Nanobody mutations against a DUF6879 domain-containing protein

Target, a DUF6879 domain-containing protein from Kitasatospora: MPLRAPDFATLLRGARRTAAHLELRDSYNYTCDAPTVPLIRETVDRGVVLRRARIVAEPLADAMLSAYCAAGESVRWLPRSQASGIALPGKDFWLIDNRLVLFHWYTDNGAWAGHHFTGDPGAVKLCSAAFEAVWTRSLPHRSLLARPS

Starting nanobody, numbered sequentially rather than by an antibody scheme: QVQLVESGGGSVQAGGSLRLSCAASGNTDGIIVYGWFRQGPGKEREGVASIVTIDGSTYYTDSVKGRFTISQDNAKNTIYLQMNSLKPEDTAMYFCAGLYNIENDTITASDVHYWGRGTQVTVSS

Modelled complex:
């Protein structure tokens, strides 16, 4: 007889200091993300520092990145060509309080396909290093809005 | 490496109470969930209660909800199970459990990474 496992909302609501989100795709199916924006706002309102970095092939405007900014995240992006020297895990992730990782992945159409929660210190160290390496090289979201095509 | 040591088991009459303790030691920083499982004679090991380390959320099976309470004391690195209104059906070996990976919406015995040795609880009618 199984017990319930914690879900993503439970983990993010447990964040006390920081949450970092690394995104590896050019695009996402946001039908799964709409409930996430209110959760992000609640988390920011508690004083948690939320950062989001997206590695993209080319700079594209994205309405959901604007929504994440409006909810209180610091959002940046990095051209994929500039990420070649960074050791990245193979999946998108949330790193919460530098102690818990949610890895998550998507179908080819960008829909949420699965996730894996871990407190493994090796995974935490890998994700922390990868996120910070991306973050220090990345550009703020507003630079996407200013770029003419 | 995590070590879990249970205590507080014993014999009690139906309607009575017991409090189980689980002392956790070693490299516990990666544990996401602590839980209590139990196994009666000739039965499979079943989940009883769990607590999420990051936010303190608790979960219970239907058979114990309202009677049992799981809690943690972070200063002592100890997990408790308060068992009230005990029934003969609660007779089992009770095991403390620790999990550092969660891949599914539910937790079963096969998901557990660290087990204690167990402590016996016997409830007589």
């Amino acid at each position: 007889m199984p017990l319930r496992a914690p879900d993503f909302a439970t983990l993010l609501r447990g964040a006390r200091r920081t949450a970092a989100h690394l995104e590896l795709r050019d695009s996402y199916n946001y039908t799964c993300d709409a409930p996430t924006v209110p959760l992000i706002r609640e988390t920011v309102d508690r004083g948690v520092v939320l950062r989001r970095a997206r590695i993209v092939a080319e700079p594209l405007a994205d309405a959901m990145l604007s929504a994440y900014c409006a909810a209180g995240e610091s959002v940046r992006w990095l051209p994929r060509s500039q990420a070649s020297g960074i050791a990245l895990p193979g999946k998108d992730f949330w790193l919460i309080d530098n102690r818990l990782v949610l890895f998550h992945w998507y179908t080819d159409n960008g829909a949420w396909a699965g996730h894996h929660f871990t407190g493994d210190p090796g995974a935490v160290k890998l994700c922390s290093a990868a996120f910070e390496a991306v973050w220090t090289r990345s550009l703020p979201h507003r630079s996407l809005l200013a770029r003419p095509s | 490496q995590v070590q879990l040591v249970e205590s507080g088991g014993g014999s009690v009459q139906a309607g009575g109470s017991l409090r189980l303790s689980c002392a956790a030691s070693g490299n516990t920083d990666g544990i996401i969930v602590y839980g209590w499982f139990r196994q009666g004679p000739g039965k499979e090991r079943e989940g009883v209660a769990s607590i999420v380390t990051i936010d303190g959320s608790t979960y219970y099976t239907d058979s114990v909800k309202g009677r049992f309470t799981i809690s943690q004391d972070n200063a002592k690195n100890t997990i408790y199970l308060q068992m009230n209104s005990l029934k003969p059906e609660d007779t089992a070996m009770y095991f403390c459990a620790g999990l550092y990976n969660i891949e599914n919406d539910t937790i079963t015995a096969s998901d557990v990474h660290y087990w204690g040795r167990g402590t016996q609880v016997t409830v007589s009618s």

All structures are computed, and each outcome rests on a structure prediction model's interface score, not on measurement.

1. What follows from mutating the binder's S to T at position 50, D to L at 55 and E to S at 103? S50 grazes target L3 and R4, D55 grazes T10 and G14, and E103 rests on H116. Prediction: Essentially no change, so the baseline stays. T50 meets target L3, L55 covers L11, G14 and L100, and S103 hydrogen-bonds to H116. Losses elsewhere, including binder Y100's backbone bond to target G119, may offset these additions.

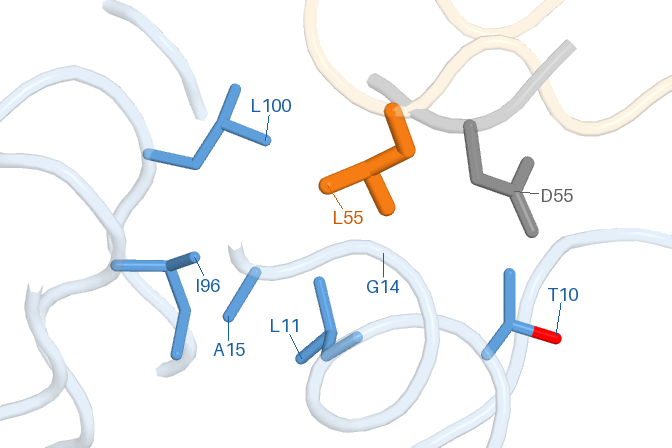
D to L at position 55 near target L11, G14 and L100, with the old side chain gray, the new orange and the target blue. Dashes in these pictures mark polar contacts in a single prediction; the text counts only contacts that most of the models share.

2. How does the binder fare with D to V at position 55, D to S at 105 and T to D at 106? D55 skims target T10 and G14, D105 pairs backbones with A5, and T106 lies against P2. Prediction: A loss by the score. The A5 and P2 contacts persist and V55 reaches target L11 and G14, but binder N101 loses its hydrogen bond to target H116, a possible cause.

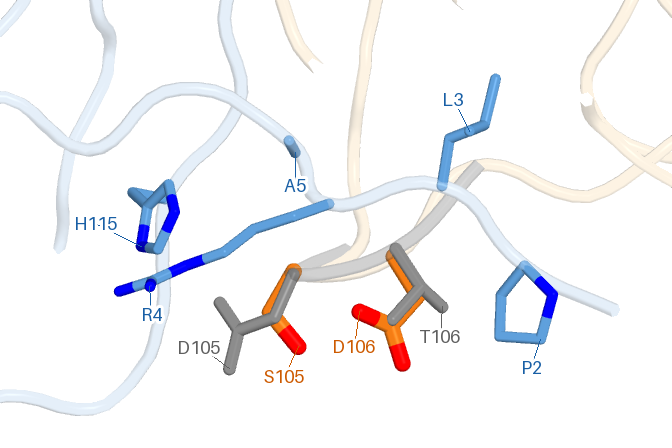
T to D at position 106 and D to S at 105, near target P2 and A5.

3. What about D to R at position 29, G to S at 30 and T to Y at 106? D29 has no stable partner, G30 brushes target G119, and T106 contacts target P2. Prediction: Predicted affinity increases, and this candidate becomes the baseline. Y106 spreads across target P2, L3 and R4, while binder T53 and the R29 backbone hydrogen-bond to target R99. Either the broad aromatic ring or the new bonds could be responsible.

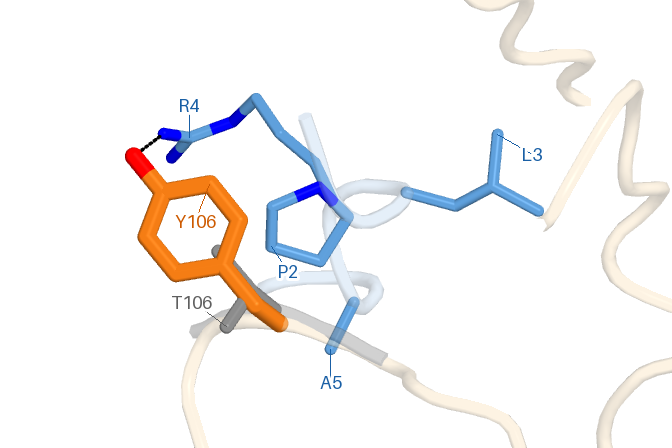
T to Y at position 106, beside target P2, L3 and R4.

4. What comes of N to D at position 101, E to N at 103 and H to N at 113? N101 hydrogen-bonds to target H116 and T118, E103 leans on H116, and binder H113 makes no lasting contact. Prediction: A predicted gain, and all three mutations carry forward. D101 keeps the bonds, N103 stays on H116, and binder T61 and Y100 now meet target L3 and D120 respectively. A carboxylate may accept those bonds better, though its effect is not isolated.

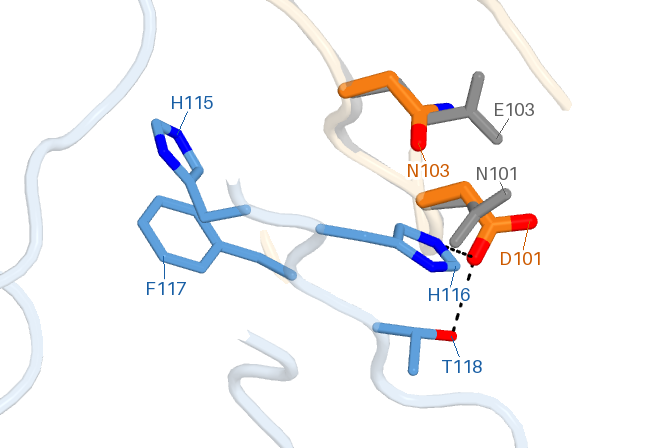
N to D at position 101 and E to N at 103, near target H116 and T118.

5. Binder I54 sits against target helix residues L11 and G14. What does I to Y at position 54 do? Prediction: The candidate is inferior by the score. Y54 touches target G14, A15, I96, D97 and R99 and hydrogen-bonds to D97, but leaves L11. Binder R29 and I31 lose their backbone bonds to R99, suggesting that the larger ring disturbs its neighbours.

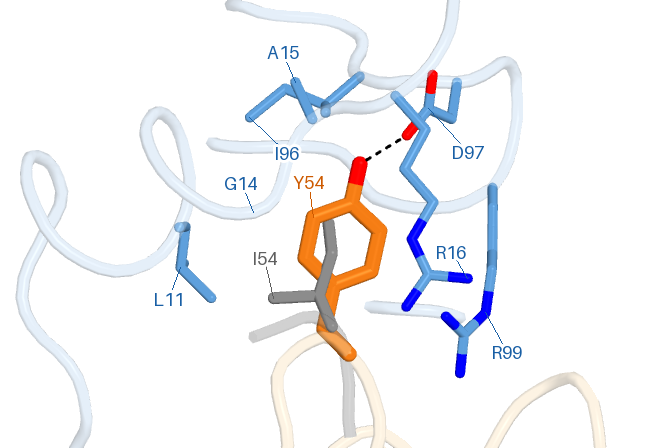
I to Y at position 54, among target L11, G14, D97 and R99.

6. What happens with I to T at position 32, D to N at 105 and I to G at 107? I32 covers target L100, F117 and T118. D105 and I107 pair backbones with target A5 and L3 respectively, and I107 also rests on A5. Prediction: A large predicted loss. The binder cannot be placed reliably, so its contacts are unknown. Removing hydrophobic bulk at two sites is a plausible cause.

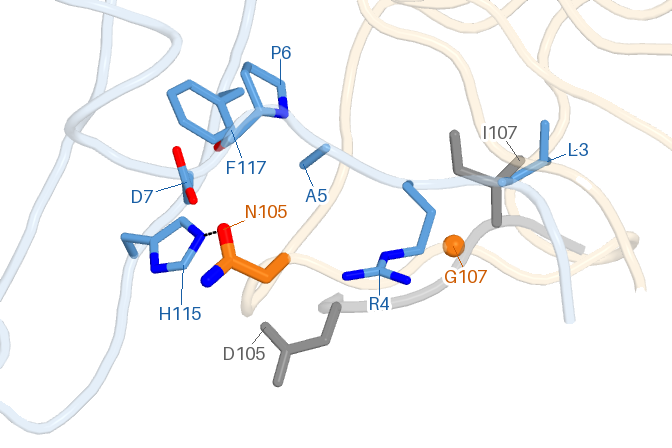
D to N at position 105 and I to G at 107, near target L3 and A5.

7. How do I to V at position 32, Y to F at 59 and I to V at 102 compare with the baseline? I32 contacts target L100, F117 and T118, Y59 contacts R4, and I102 touches P6 and F117, pairing backbones with the latter. Prediction: Modelled affinity decreases. F59 retains target R4, but V32 no longer reaches F117, nor V102 P6. Valine may be too short at one or both sites.

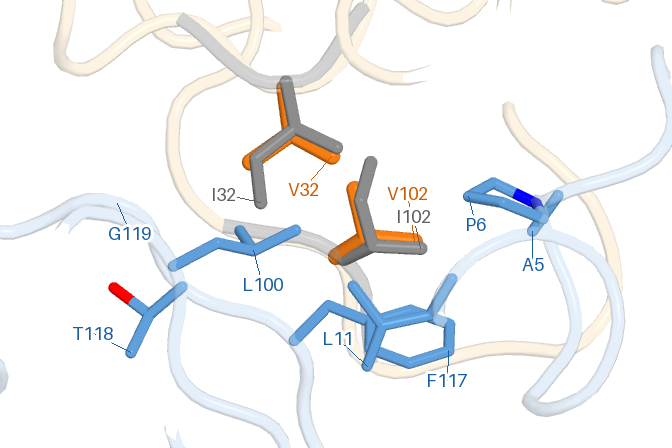
I to V at positions 32 and 102, around target P6, L100 and F117.

8. Binder D101 hydrogen-bonds to target H116 and T118. What is the effect of D to P at position 101? Prediction: Predicted affinity decreases sharply, and no dependable binding arrangement emerges. Proline's side chain cannot make these bonds, and its ring probably distorts the backbone that runs along the target strand.

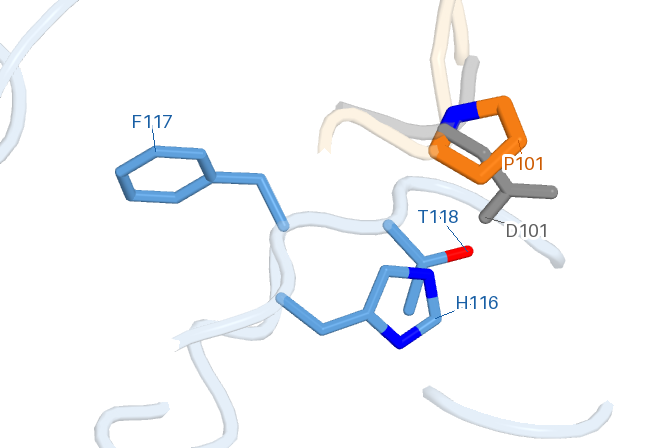
D to P at position 101, beside target H116, F117 and T118.

9. What results from I to L at position 31, I to R at 32 and I to L at 102? The I31 backbone bonds to target R99, I32 lies on L100, F117 and T118, and I102 engages P6 and F117. Prediction: The candidate is far inferior by the score, and its placement is uncertain. A charged arginine on a hydrophobic patch is the likeliest cause, although the leucines may contribute.

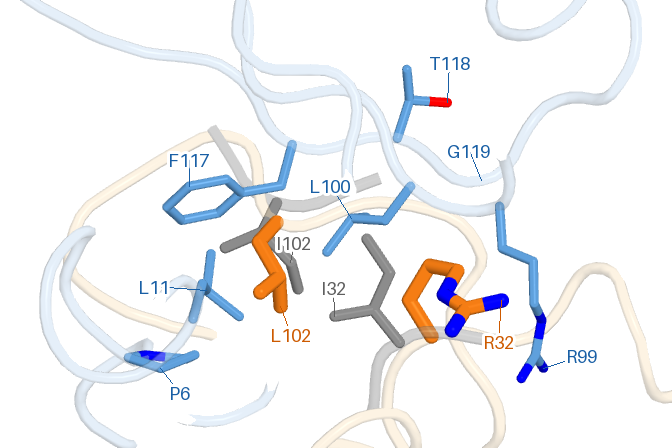
I to R at position 32 and I to L at 102, near target P6, L100 and F117.

10. Where do I to L at position 54, N to Y at 104 and I to L at 107 leave the binder? I54 meets target L11 and G14, N104 grazes A5, and I107 rests on A5 while pairing backbones with L3. Prediction: About level, with the baseline retained. L54 trades target L11 for L100, Y104 only brushes A5 and H115, and L107 preserves the old contacts and adds packing against L3. Similar aliphatic side chains appear tolerated at 54 and 107.

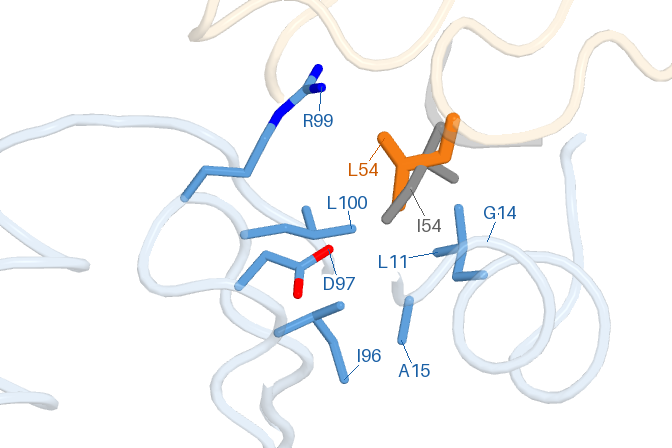
I to L at position 54, among target L11, G14 and L100.

11. Binder V52 presses against target P6. How does V to M at position 52 fare? Prediction: A predicted loss. M52 keeps P6 and reaches target T10, while binder T61 leaves target L3. The longer, more flexible side chain may shift a fit that compact valine already satisfies.

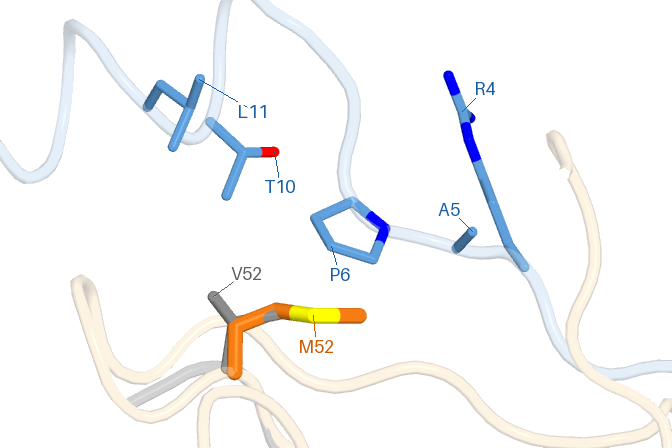
V to M at position 52, near target P6 and T10.

12. What do D to Y at position 101, D to E at 105 and Y to G at 106 produce? D101 bonds to target H116 and T118, D105 pairs backbones with A5, and Y106 covers P2 and R4. Prediction: Computed affinity decreases. Y101 touches H116 without the hydrogen bonds, E105 disengages, and G106 only skims the target. Lost bonding and lost packing probably both matter.

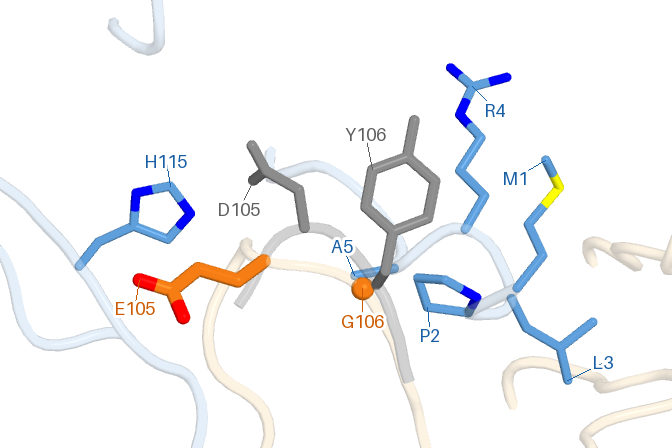
Y to G at position 106 and D to E at 105, along target P2, R4 and A5.

13. What follows from I to Y at position 31, I to L at 102 and I to F at 107? Their backbones bond to target R99, F117 and L3 respectively, with I102 also resting on P6 and F117, and I107 on A5. Prediction: This candidate is inferior by the score. Those interactions all survive, and F107 adds packing against target L3 and R4. Binder T61 loses L3, but the contacts do not clearly explain the result.

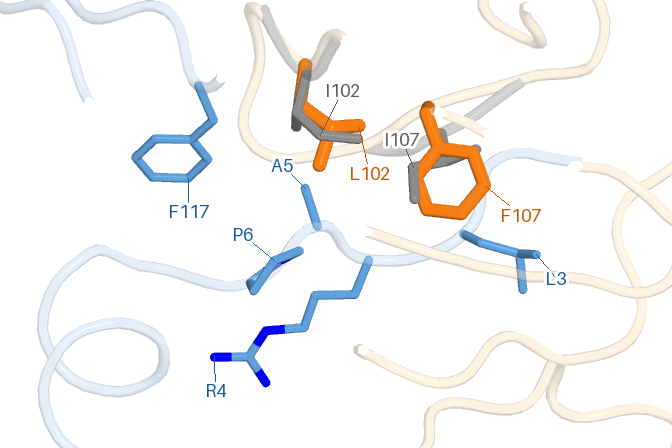
I to L at position 102 and I to F at 107, near target L3, P6 and F117.

14. How about R to G at position 29, S to G at 30 and Y to L at 106? R29 lies against target R99 and bonds to it through its backbone, S30 grazes G119 and P121, and Y106 spans P2 and R4. Prediction: The result is a predicted loss. L106 retains only P2, and binder positions 29, 31 and 53 lose their bonds to R99. A looser glycine-rich loop or the missing ring could explain it.

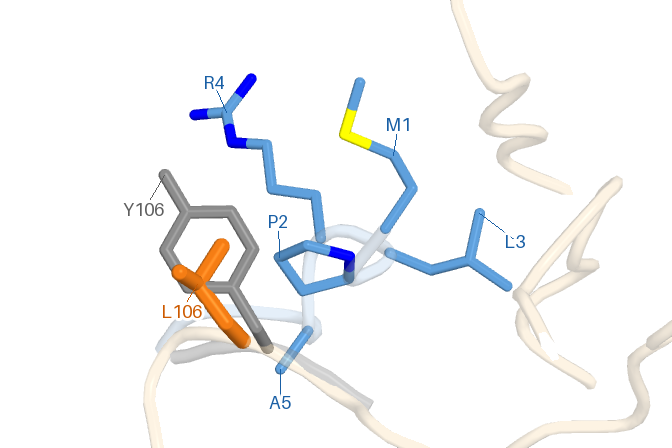
Y to L at position 106, beside target P2 and R4.

15. What comes of S to V at position 30, V to M at 33 and T to A at 53? S30 brushes target G119 and P121, V33 contacts P6, and T53 hydrogen-bonds to R99. Prediction: Predicted affinity decreases. V30 settles on target P121 and M33 keeps P6, but A53 loses R99. The missing hydroxyl may be responsible, as may methionine's bulk.

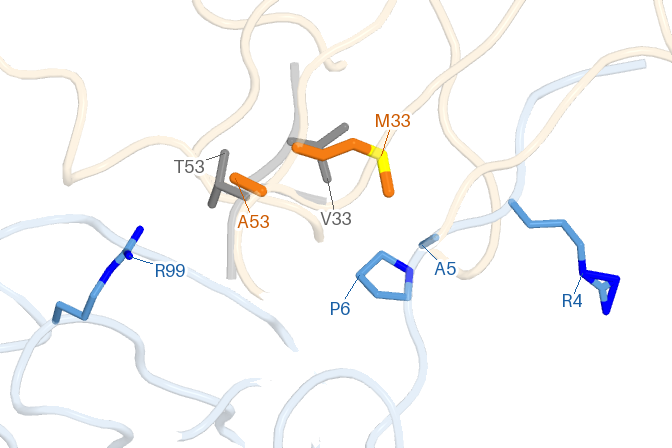
V to M at position 33 and T to A at 53, near target P6 and R99.

16. Binder N104 lightly touches target A5. What does N to S at position 104 do? Prediction: The candidate is superior by the score and becomes the baseline. The S104 backbone hydrogen-bonds to target H115, and binder D101 adds packing against target H116. A smaller side chain probably lets the loop approach the strand.

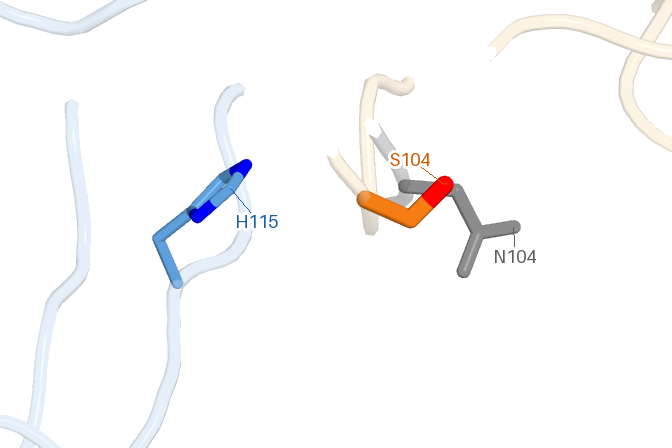
N to S at position 104, beside target H115.

17. What happens with S to R at position 50, D to I at 55 and S to G at 104? S50 skims target L3 and R4, D55 skims T10 and G14, and the S104 backbone bonds to H115. Prediction: A loss in predicted affinity. R50 engages target L3 and the R4 backbone, I55 covers T10, L11 and G14, and G104 still bonds to H115. However, binder I54 leaves L11 and G14, and V33 leaves target P6, so the new contacts may displace more useful ones.

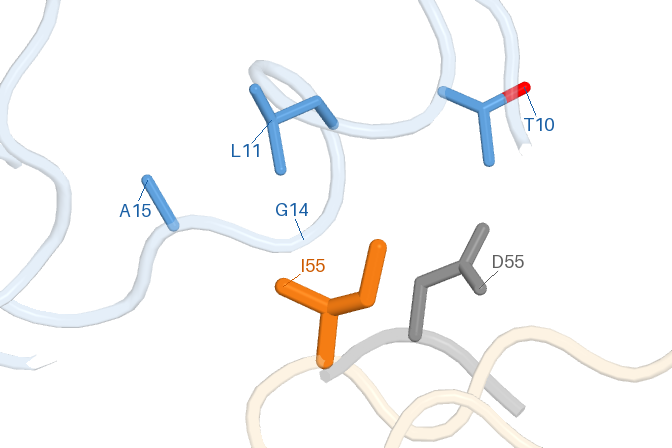
D to I at position 55, near target T10, L11 and G14.

18. What results from N to D at position 27, I to L at 32 and D to E at 105? N27 grazes target P121, I32 covers L100, F117 and T118, and D105 pairs backbones with A5. Prediction: A large predicted loss. These contacts remain and L32 adds target G119, while binder S104 loses its bond to target H115. That hardly explains so large a drop. Every candidate mutated at 32 loses, hinting that isoleucine's shape matters, though none changes it alone.

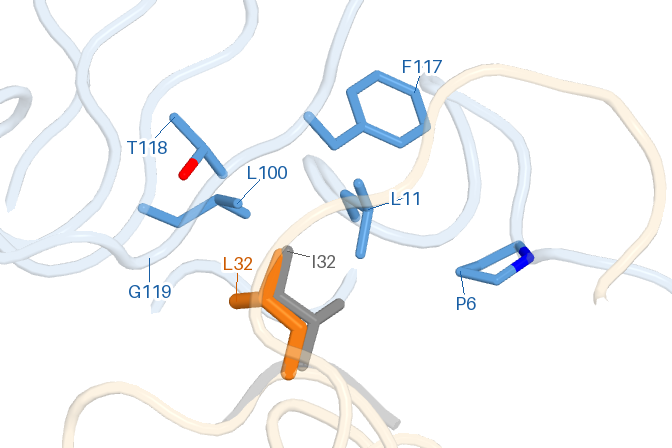
I to L at position 32, near target L100, F117, T118 and G119.

The best design, far superior to the start by the score, is candidate 16, which also carries the mutations of candidates 3 and 4: QVQLVESGGGSVQAGGSLRLSCAASGNTRSIIVYGWFRQGPGKEREGVASIVTIDGSTYYTDSVKGRFTISQDNAKNTIYLQMNSLKPEDTAMYFCAGLYDINSDYITASDVNYWGRGTQVTVSS

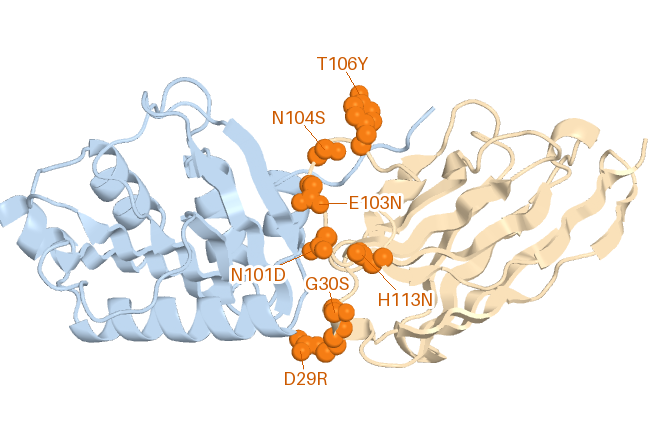
The final complex, with the target pale blue, the binder pale orange and side chains that differ from the start as orange spheres.

The predictions favor a binder whose CDR3 loop hydrogen-bonds through its backbone to two target segments: positions 100, 102 and 104 to the stretch from H115 to G119, and 105 and 107 to A5 and L3. They favor a short hydrogen-bond acceptor such as D at 101 for target H116 and T118, and a small residue such as S at 104.

For packing, they favor binder I32 and I102 around target F117, V33 and V52 on target P6, and mid-sized aliphatic residues at 54 and 107. Binder Y106 suits target P2 and R4, while T53 and the backbone at 29 and 31 can bond to target R99. Most of these preferences come from grouped mutations, as only 52, 54, 101 and 104 are changed alone.

The predictions argue against proline at 101, added bulk at 52 or 54 and, less directly, replacing I32 or putting glycine at 106 or 107. They also disfavor extra contacts that come at the expense of existing packing and hydrogen bonds.